Side-chain changes in a minibinder against a type I restriction enzyme R protein domain

The target is a bacterial type I restriction enzyme R protein N-terminal domain-containing protein.

Target sequence: MIDTSGHHIVYGELRDYLTGHVLPDTDDERVRQALARRLVEQLGYAREELEPRLTIDSCYNNIRVQTLIELTARIAGRRLFILRYGPGSLVTRENAAVAAARVLEPAYRIPLAIVTNGRDAELLETARGKVLATGMDCIPDRARAGELVRECVFEPFADAEKRDQALRILNVFDVEVCCFGSSCRPQPHDPSDHAAPPGAVDHLQ

Starting minibinder sequence: RKKKLIEEIFKLLEKLFKEMKKDGDSDFSIVILKIFEEIIKDFPNEEDMAIYAIKFLQRHASDPPGKELIREIIKLAVEYLID

The predicted pose of the binder on its target:
Amino acid sequence: MIDTSGHHIVYGELRDYLTGHVLPDTDDERVRQALARRLVEQLGYAREELEPRLTIDSCYNNIRVQTLIELTARIAGRRLFILRYGPGSLVTRENAAVAAARVLEPAYRIPLAIVTNGRDAELLETARGKVLATGMDCIPDRARAGELVRECVFEPFADAEKRDQALRILNVFDVEVCCFGSSCRPQPHDPSDHAAPPGAVDHLQ
Amino acid sequence: RKKKLIEEIFKLLEKLFKEMKKDGDSDFSIVILKIFEEIIKDFPNEEDMAIYAIKFLQRHASDPPGKELIREIIKLAVEYLID
């Protein structure tokens, strides 16, 4: 089985819409930048309300994985939702998005997670991991985010066992896998090495 | 307990294969047969099989065909990994 999902064309460089930092210009990065522009220019978020490219580190069986969270929306001082991007299937990204939302903020579980491939999206509540809505229009605009931040519960997620479980999910879901020809190696017990955009550690999805 | 998880994953994979055949999606049917082959043949333990199923579906699954079955397979594999 040839797995080419970790290989991508780099066209040059582009500037991150939110920070001005230089990033590799890839097809995936073009979609990430379009999502950030959509939130600001179409959905009404202030740039200062969006935290791009936050990371979560995990290590299991000597496999170190850095999870990249494309966007985190901070509304009225609280992280209301994360947004994760990946091409293709959304259902296979649900667990990692919920796990990331549960551990990214040390003080509380972020109540909502969004997964999107740029053409479709799911909004999930993170207490149970339930899909609340689908379609690109499920990404809340700023007025709706203001309502949601007042409605959602920002519970502590301090149980060390549950936090470890979430980190294990991220370690598995976000590890990169590399294959040549028809050979693939099982990866959670081997180091994952793969070229990635600056600021990203794992883009397997 | 671990044997039961593997049996449940296989049952769901078989059901997914039947759904994909009904819809004529031969590429995903080949993917499911490959998962069966790898699981039967050569994994050193059931944890590696659960991880393989997750990574394989992440790389190859399509949302329209069998989305609920894909979610269920992933849920079982995740529950095993964090148990």

Nothing here was measured; the structures and the effects on binding are all computed predictions.

The first candidate changes the binder's valine 31 to arginine. Under this change, predicted binding to the target is better. Position 31 lies in helix 2, and neither side chain keeps up a contact with the target, so the interface does not explain the gain. Replacing a branched hydrophobic residue with a charged one that favors helices may suit the binder's own fold. This candidate becomes the incumbent, the design on which further changes are made.

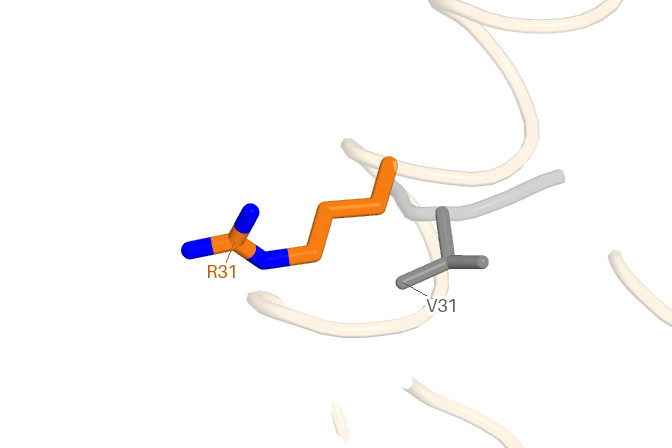
Valine 31 to arginine, with the old side chain in gray and the new in orange; target residues, blue in these close-ups, are too distant to appear here. Only one of the repeated predictions is pictured each time, with dashes for its possible hydrogen bonds; some don't hold up in repeat predictions, and the text doesn't count them.

Changing aspartate 63 to threonine, in the loop between helices 3 and 4, makes the binder bind far worse in the prediction. Asp63 hydrogen bonds to the backbone of the target's Leu90, although it sits near the like charge of the target's Asp120. With threonine, the binder cannot be placed reliably on the target, so there are no new contacts to read. The aspartate's hydrogen bond is probably worth more than relief from the repulsion. Asp63 stays.

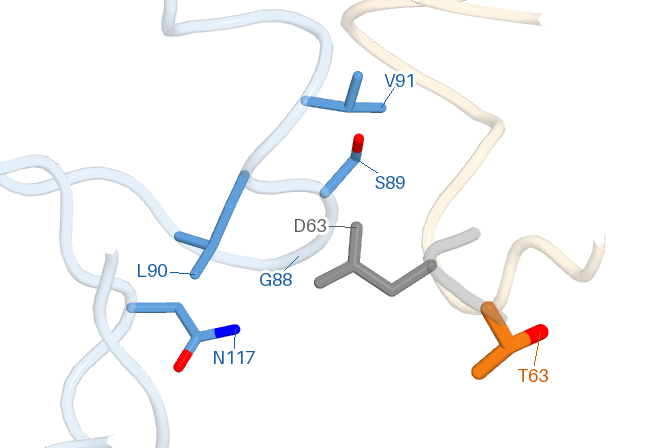
Aspartate 63 to threonine, overlaid on the incumbent's pose, with target residues Gly88, Ser89, Leu90, Val91 and Asn117.

The thing to know about valine 78 to tyrosine, in helix 4, is that it leaves the modelled interaction about as strong as before. Val78 rests against the target's Ile169 and Phe173. The larger tyrosine keeps Ile169 and exchanges Phe173 for the target's Asn95 and Val172, and the binder shifts. Its Ile54 and Ile74 also lose Phe173, while contact with the target's Arg168 passes from binder Leu81 to Ile82. The gains and losses appear to cancel, and the incumbent keeps its valine.

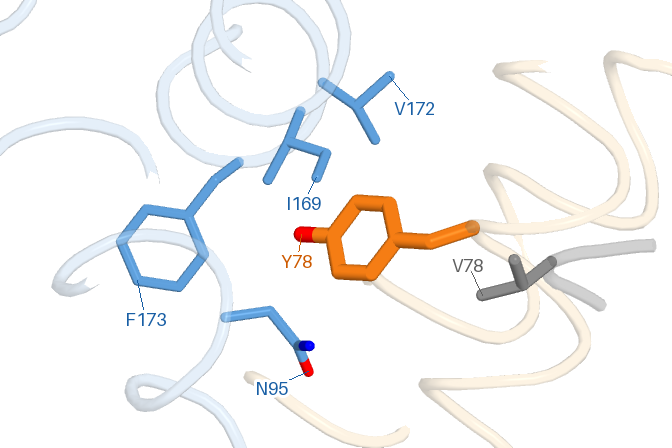
Valine 78 to tyrosine, with the incumbent overlaid on the new pose, beside target residues Asn95, Ile169, Val172 and Phe173.

It would seem that aspartate 63 to serine leaves predicted affinity lower. The serine makes no lasting contact with the target, so the loop's hydrogen bond to the target's Leu90 backbone is gone, and binder Leu81 also loses touch with the target's Arg168. The drop is smaller than with threonine, but together the two suggest that a short, neutral hydroxyl side chain cannot stand in for the carboxylate. The change is dropped.

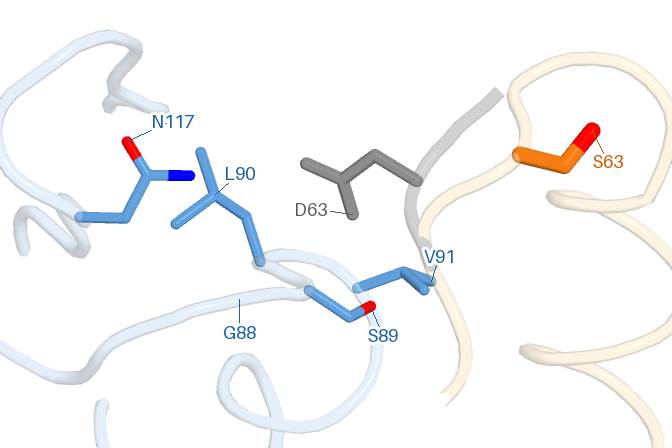
Aspartate 63 to serine, with target residues Gly88, Ser89, Leu90, Val91 and Asn117.

Under isoleucine 51 to glutamate, in helix 3, computed binding is far worse. Ile51 lies against the target's Val172, one hydrophobic side chain covering another, and the glutamate candidate yields no dependable arrangement of the complex. A likely reason is the cost of stripping water from a carboxylate to set it on a nonpolar surface. The incumbent keeps Ile51.

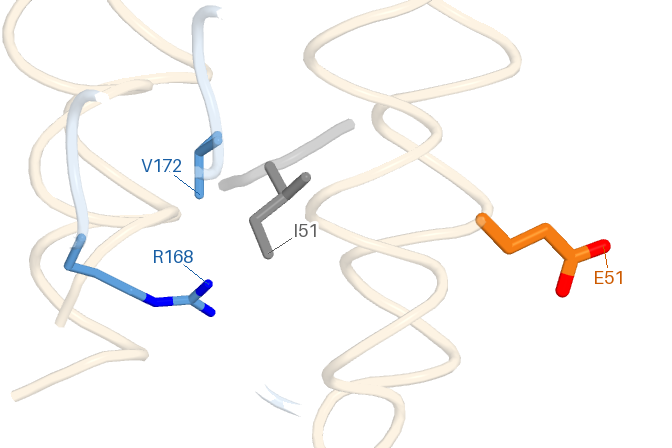
Isoleucine 51 to glutamate, overlaid on the incumbent's pose, with target residues Arg168 and Val172.

Two changes at the end of helix 4, leucine 81 to isoleucine and isoleucine 82 to threonine, together make the binder bind better in the model. Leu81 touches the target's Arg168 and Val172, whereas Ile81 keeps only Val172. Thr82 retains the old isoleucine's contacts with the target's Gln165 and Ile169, and adds a hydrogen bond from its own backbone to Gln165. Elsewhere, binder Asp63 is no longer close to the target's Asp120. The new bond and the eased repulsion may both help, but neither change can be credited alone. Both are carried forward with Arg31 in the new incumbent.

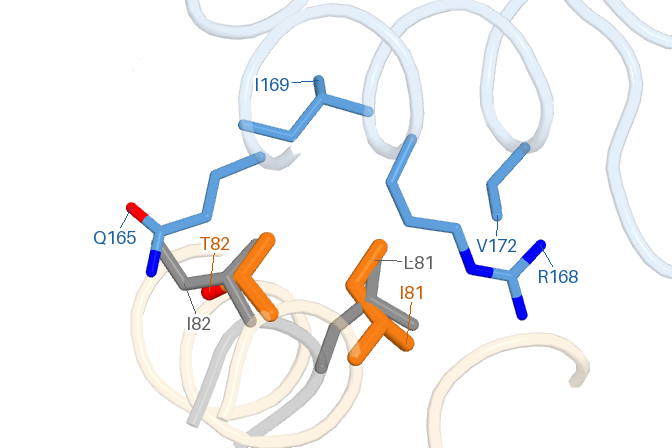
Leucine 81 to isoleucine and isoleucine 82 to threonine, with target residues Gln165, Arg168, Ile169 and Val172.

The point to note about leucine 57 to threonine, in helix 3, is that it weakens the predicted interaction. Either side chain only grazes the target's Thr92. The binder shifts, and its Asp63 even gains hydrogen bonds to the target's Ser89 and the Leu90 backbone, so the contacts do not account for the loss. Threonine is smaller, more polar and less suited to a helix, and may support the binder's fold less well. Leu57 stays.

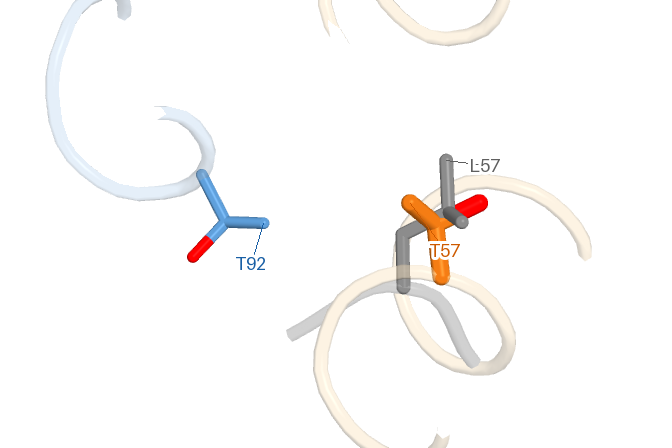
Leucine 57 to threonine, with target residue Thr92.

It appears that glutamate 14 to lysine, in helix 1, leaves computed affinity lower. Glu14 leans against the target's Phe180, while the lysine finds no regular partner. The pose moves, bringing binder Lys55 against the target's Val175 and binder Asp63 onto the target's Ser89 and Leu90 backbone. Those additions seem not to offset the lost contact or the effects of reversing the charge. The incumbent is unchanged.

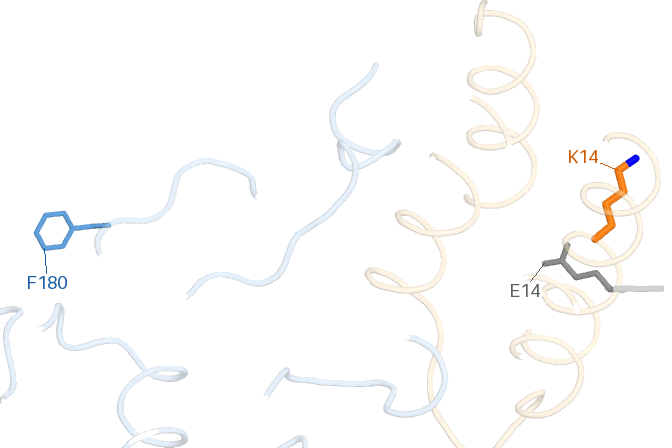
Glutamate 14 to lysine, with target residue Phe180.

Under arginine 71 to alanine, in helix 4, binding is predicted to be worse. Arg71 does double duty, lying against the target's Val91 and forming a salt bridge with the target's Glu94. Alanine has no charge to offer Glu94 and scarcely reaches Val91. This part of the target seems to suit a long side chain with a nonpolar stem and a positive tip, and Arg71 is retained.

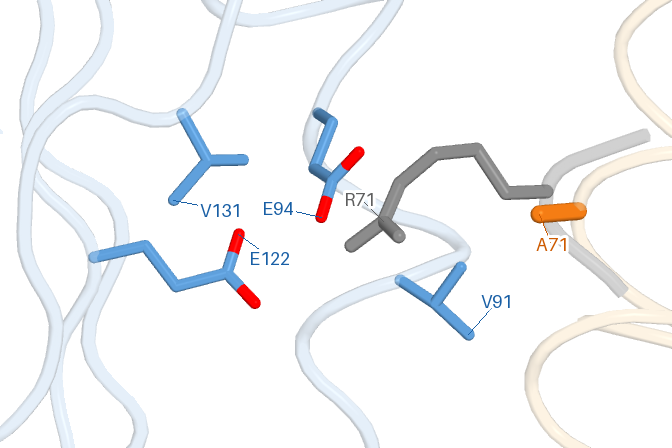
Arginine 71 to alanine, with target residues Val91, Glu94, Glu122 and Val131.

Changing proline 64 to aspartate, in the loop before helix 4, gives a binder that is expected to bind better. Neither residue holds a contact with the target. The difference appears next door, where binder Asp63 now settles against the target's Ser89 and hydrogen bonds to it and to the Leu90 backbone. Removing proline's rigid ring may let the loop present Asp63 more favorably. Similar contacts arose with the changes at positions 57 and 14 without a net benefit, so they may be only part of the reason. This candidate becomes the incumbent.

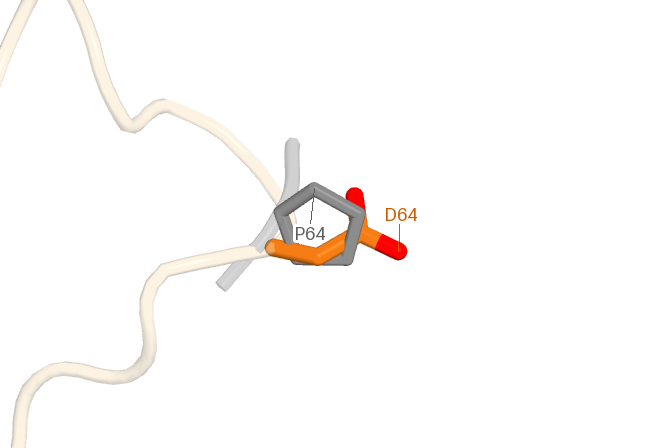
Proline 64 to aspartate, with no target residue near enough to be drawn.

The thing to know about isoleucine 74 to leucine, in helix 4, is that it leaves the predicted interaction essentially alone. Both side chains sit against the target's Thr92 and Phe173. They have the same size and hydrophobic character, and the site appears to tolerate the difference in branching. The incumbent keeps Ile74.

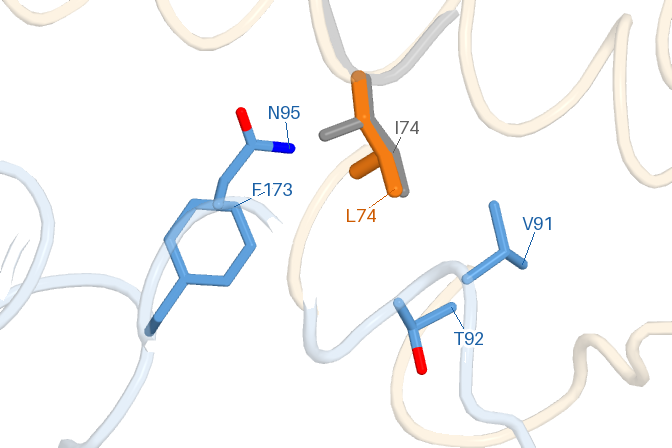
Isoleucine 74 to leucine, with target residues Val91, Thr92, Asn95 and Phe173.

It would seem that lysine 55 to histidine, in helix 3, together with serine 62 to lysine, in the loop, leaves modelled affinity lower. Lys55 hydrogen bonds to the target's backbone at Val172, Phe173 and Val175. Histidine keeps only the bond to Val172, though it still touches the target's Val177. Position 62 merely brushes the target's Ser89 with either side chain, but binder Asp63 loses its close fit against the target's Leu90 and Val91 and its hydrogen bond to the Val91 backbone. Lysine's flexible amine plausibly serves a cluster of backbone carbonyls better than a ring does, yet either change could be responsible. Neither is kept.

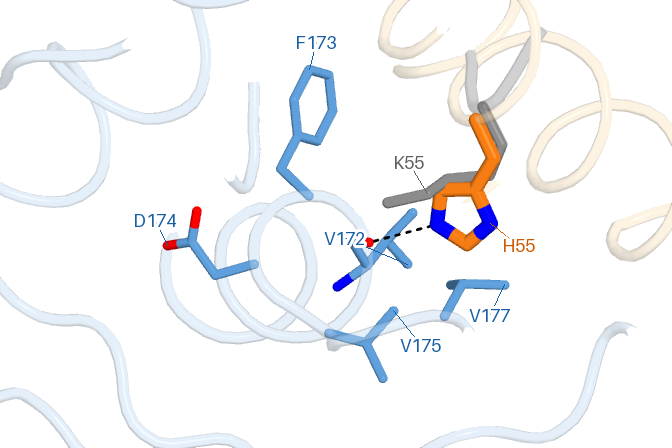
Lysine 55 to histidine, with target residues Val172, Phe173, Asp174, Val175 and Val177.

Under arginine 71 to alanine, now made on the incumbent that carries Asp64, predicted binding is again worse. The salt bridge to the target's Glu94 disappears, contact with the target's Val91 becomes marginal, and this time the binder also shifts. The same result in two backgrounds strengthens the inference that the arginine's own contacts matter. Arg71 stays.

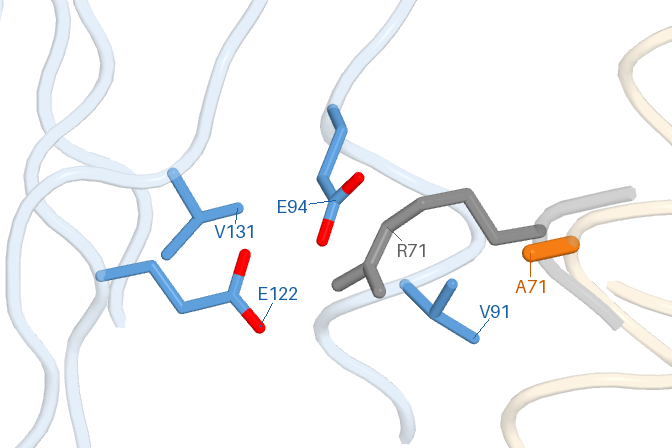
Arginine 71 to alanine, shown among target residues Val91, Glu94, Glu122 and Val131.

Changing arginine 59 to lysine, in helix 3, makes the binder bind worse in the computation. The arginine has only a glancing contact with the target's Val177, and the lysine an equally faint one with the target's Cys179. Such contacts explain little. Since the positive charge is preserved, arginine's reach or the shape of its tip may be what counts. The change is set aside.

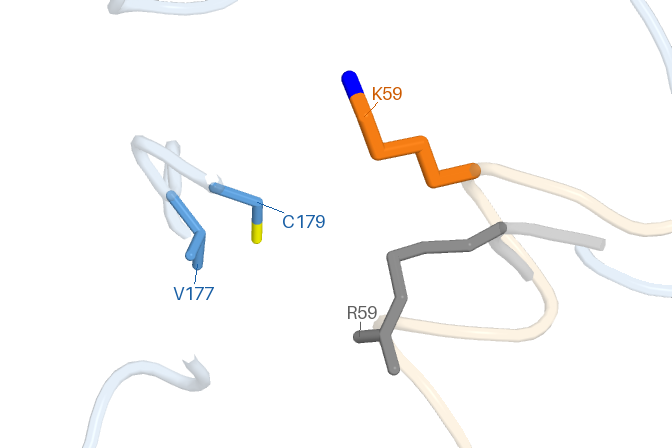
Arginine 59 to lysine, with target residues Val177 and Cys179.

The point to note about isoleucine 54 to valine, in helix 3, paired with arginine 71 to methionine, in helix 4, is that the pair greatly weakens the predicted interaction. Ile54 spans the target's Val172 and Phe173, and the shorter valine reaches only Phe173. Methionine still covers the target's Val91 but cannot form the salt bridge to Glu94. As the pose moves, binder Glu47 loses its salt bridge with target Arg168, binder Lys55 its bond to the target's Phe173 backbone, and binder Asp63 its fit against target Leu90. New contacts, from binder Gln58 to the target's Thr92 backbone and from binder Ile81 to target Arg168 and Phe173, do not compensate. Loosening both helices at once may explain the size of the drop, though each change's share is unknown. The incumbent stands.

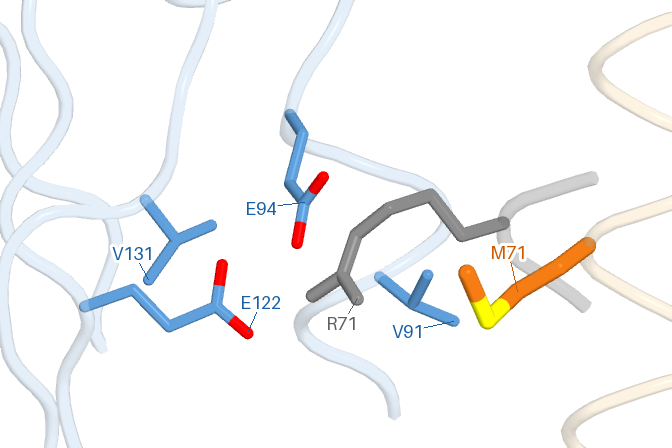
Arginine 71 to methionine, with target residues Val91, Glu94, Glu122 and Val131.

It appears that arginine 59 to valine, combined with valine 78 to tyrosine, leaves expected affinity lower. Val59 gives up the arginine's light touch on the target's Val177. Tyr78 keeps the target's Asn95 and Ile169 but again trades Phe173 for Val172. The binder shifts, its Ile54 leaving target Phe173, its Asp63 easing off target Leu90, and its Lys67 losing a salt bridge with target Glu122. Tyrosine alone was neutral on an earlier incumbent, which casts some suspicion on position 59, but this candidate does not separate the two. Both changes are dropped.

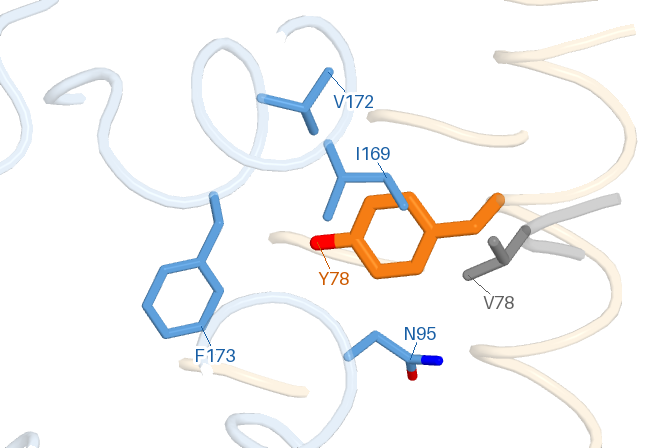
Valine 78 to tyrosine, with target residues Asn95, Ile169, Val172 and Phe173.

Under serine 26 to tyrosine, in helix 2, modelled binding is worse. Neither residue is in sustained contact with the target, so there is no direct explanation at the interface. The pose does move, perhaps because the bulky ring disturbs how the binder's helices fit together. Ser26 stays.

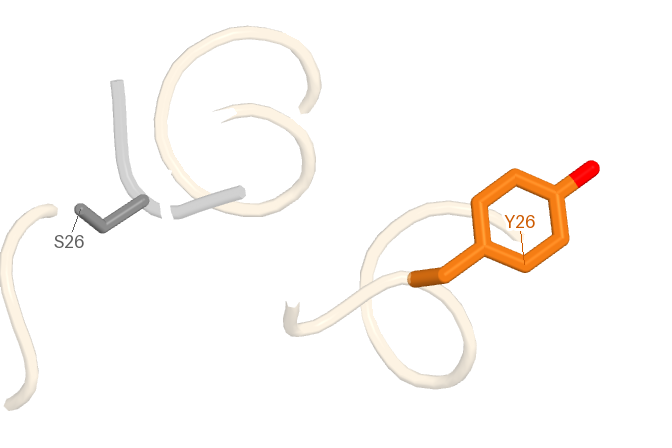
Serine 26 to tyrosine, with the incumbent overlaid on the new pose and no target residue near enough to be drawn.

The best design overall carries valine 31 to arginine, proline 64 to aspartate, leucine 81 to isoleucine and isoleucine 82 to threonine. It is predicted to bind far better than the starting design, and its interface is modelled with confidence.

Final sequence: RKKKLIEEIFKLLEKLFKEMKKDGDSDFSIRILKIFEEIIKDFPNEEDMAIYAIKFLQRHASDDPGKELIREIIKLAVEYITD

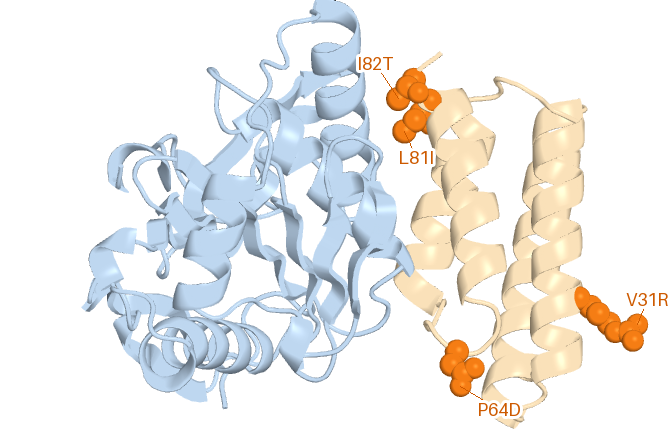
The whole final complex, with the target in pale blue, the binder in pale orange and the side chains that differ from the start as orange spheres.

The predictions favor a binder whose helices 3 and 4 present a hydrophobic face to the target's Val91, Thr92, Ile169, Val172 and Phe173. Binder Ile51, Ile54, Ile70, Ile74, Val78 and Ile81 supply it with aliphatic side chains, and neither leucine at 74 nor tyrosine at 78 adds anything. Around that face they favor complementary charges, pairing binder Glu47, Lys67 and Arg71 with target Arg168, Glu122 and Glu94 respectively. They also favor hydrogen bonds to the target's backbone, from binder Lys55 and Gln58 around target Phe173, and from an aspartate at binder position 63 to target Leu90 and Val91. At the binder's end, Ile81 and Thr82 are favored as a pair, with the Thr82 backbone bonded to target Gln165.

The predictions argue against a negative charge at binder position 51, a small hydroxyl side chain at 63, and removing the long positive side chain at 71. Positions with little or no target contact count as well: Arg31 and Asp64 are favored, and Ser26, Leu57 and Arg59, like Glu14 in helix 1, are all predicted to serve better than the replacements tried.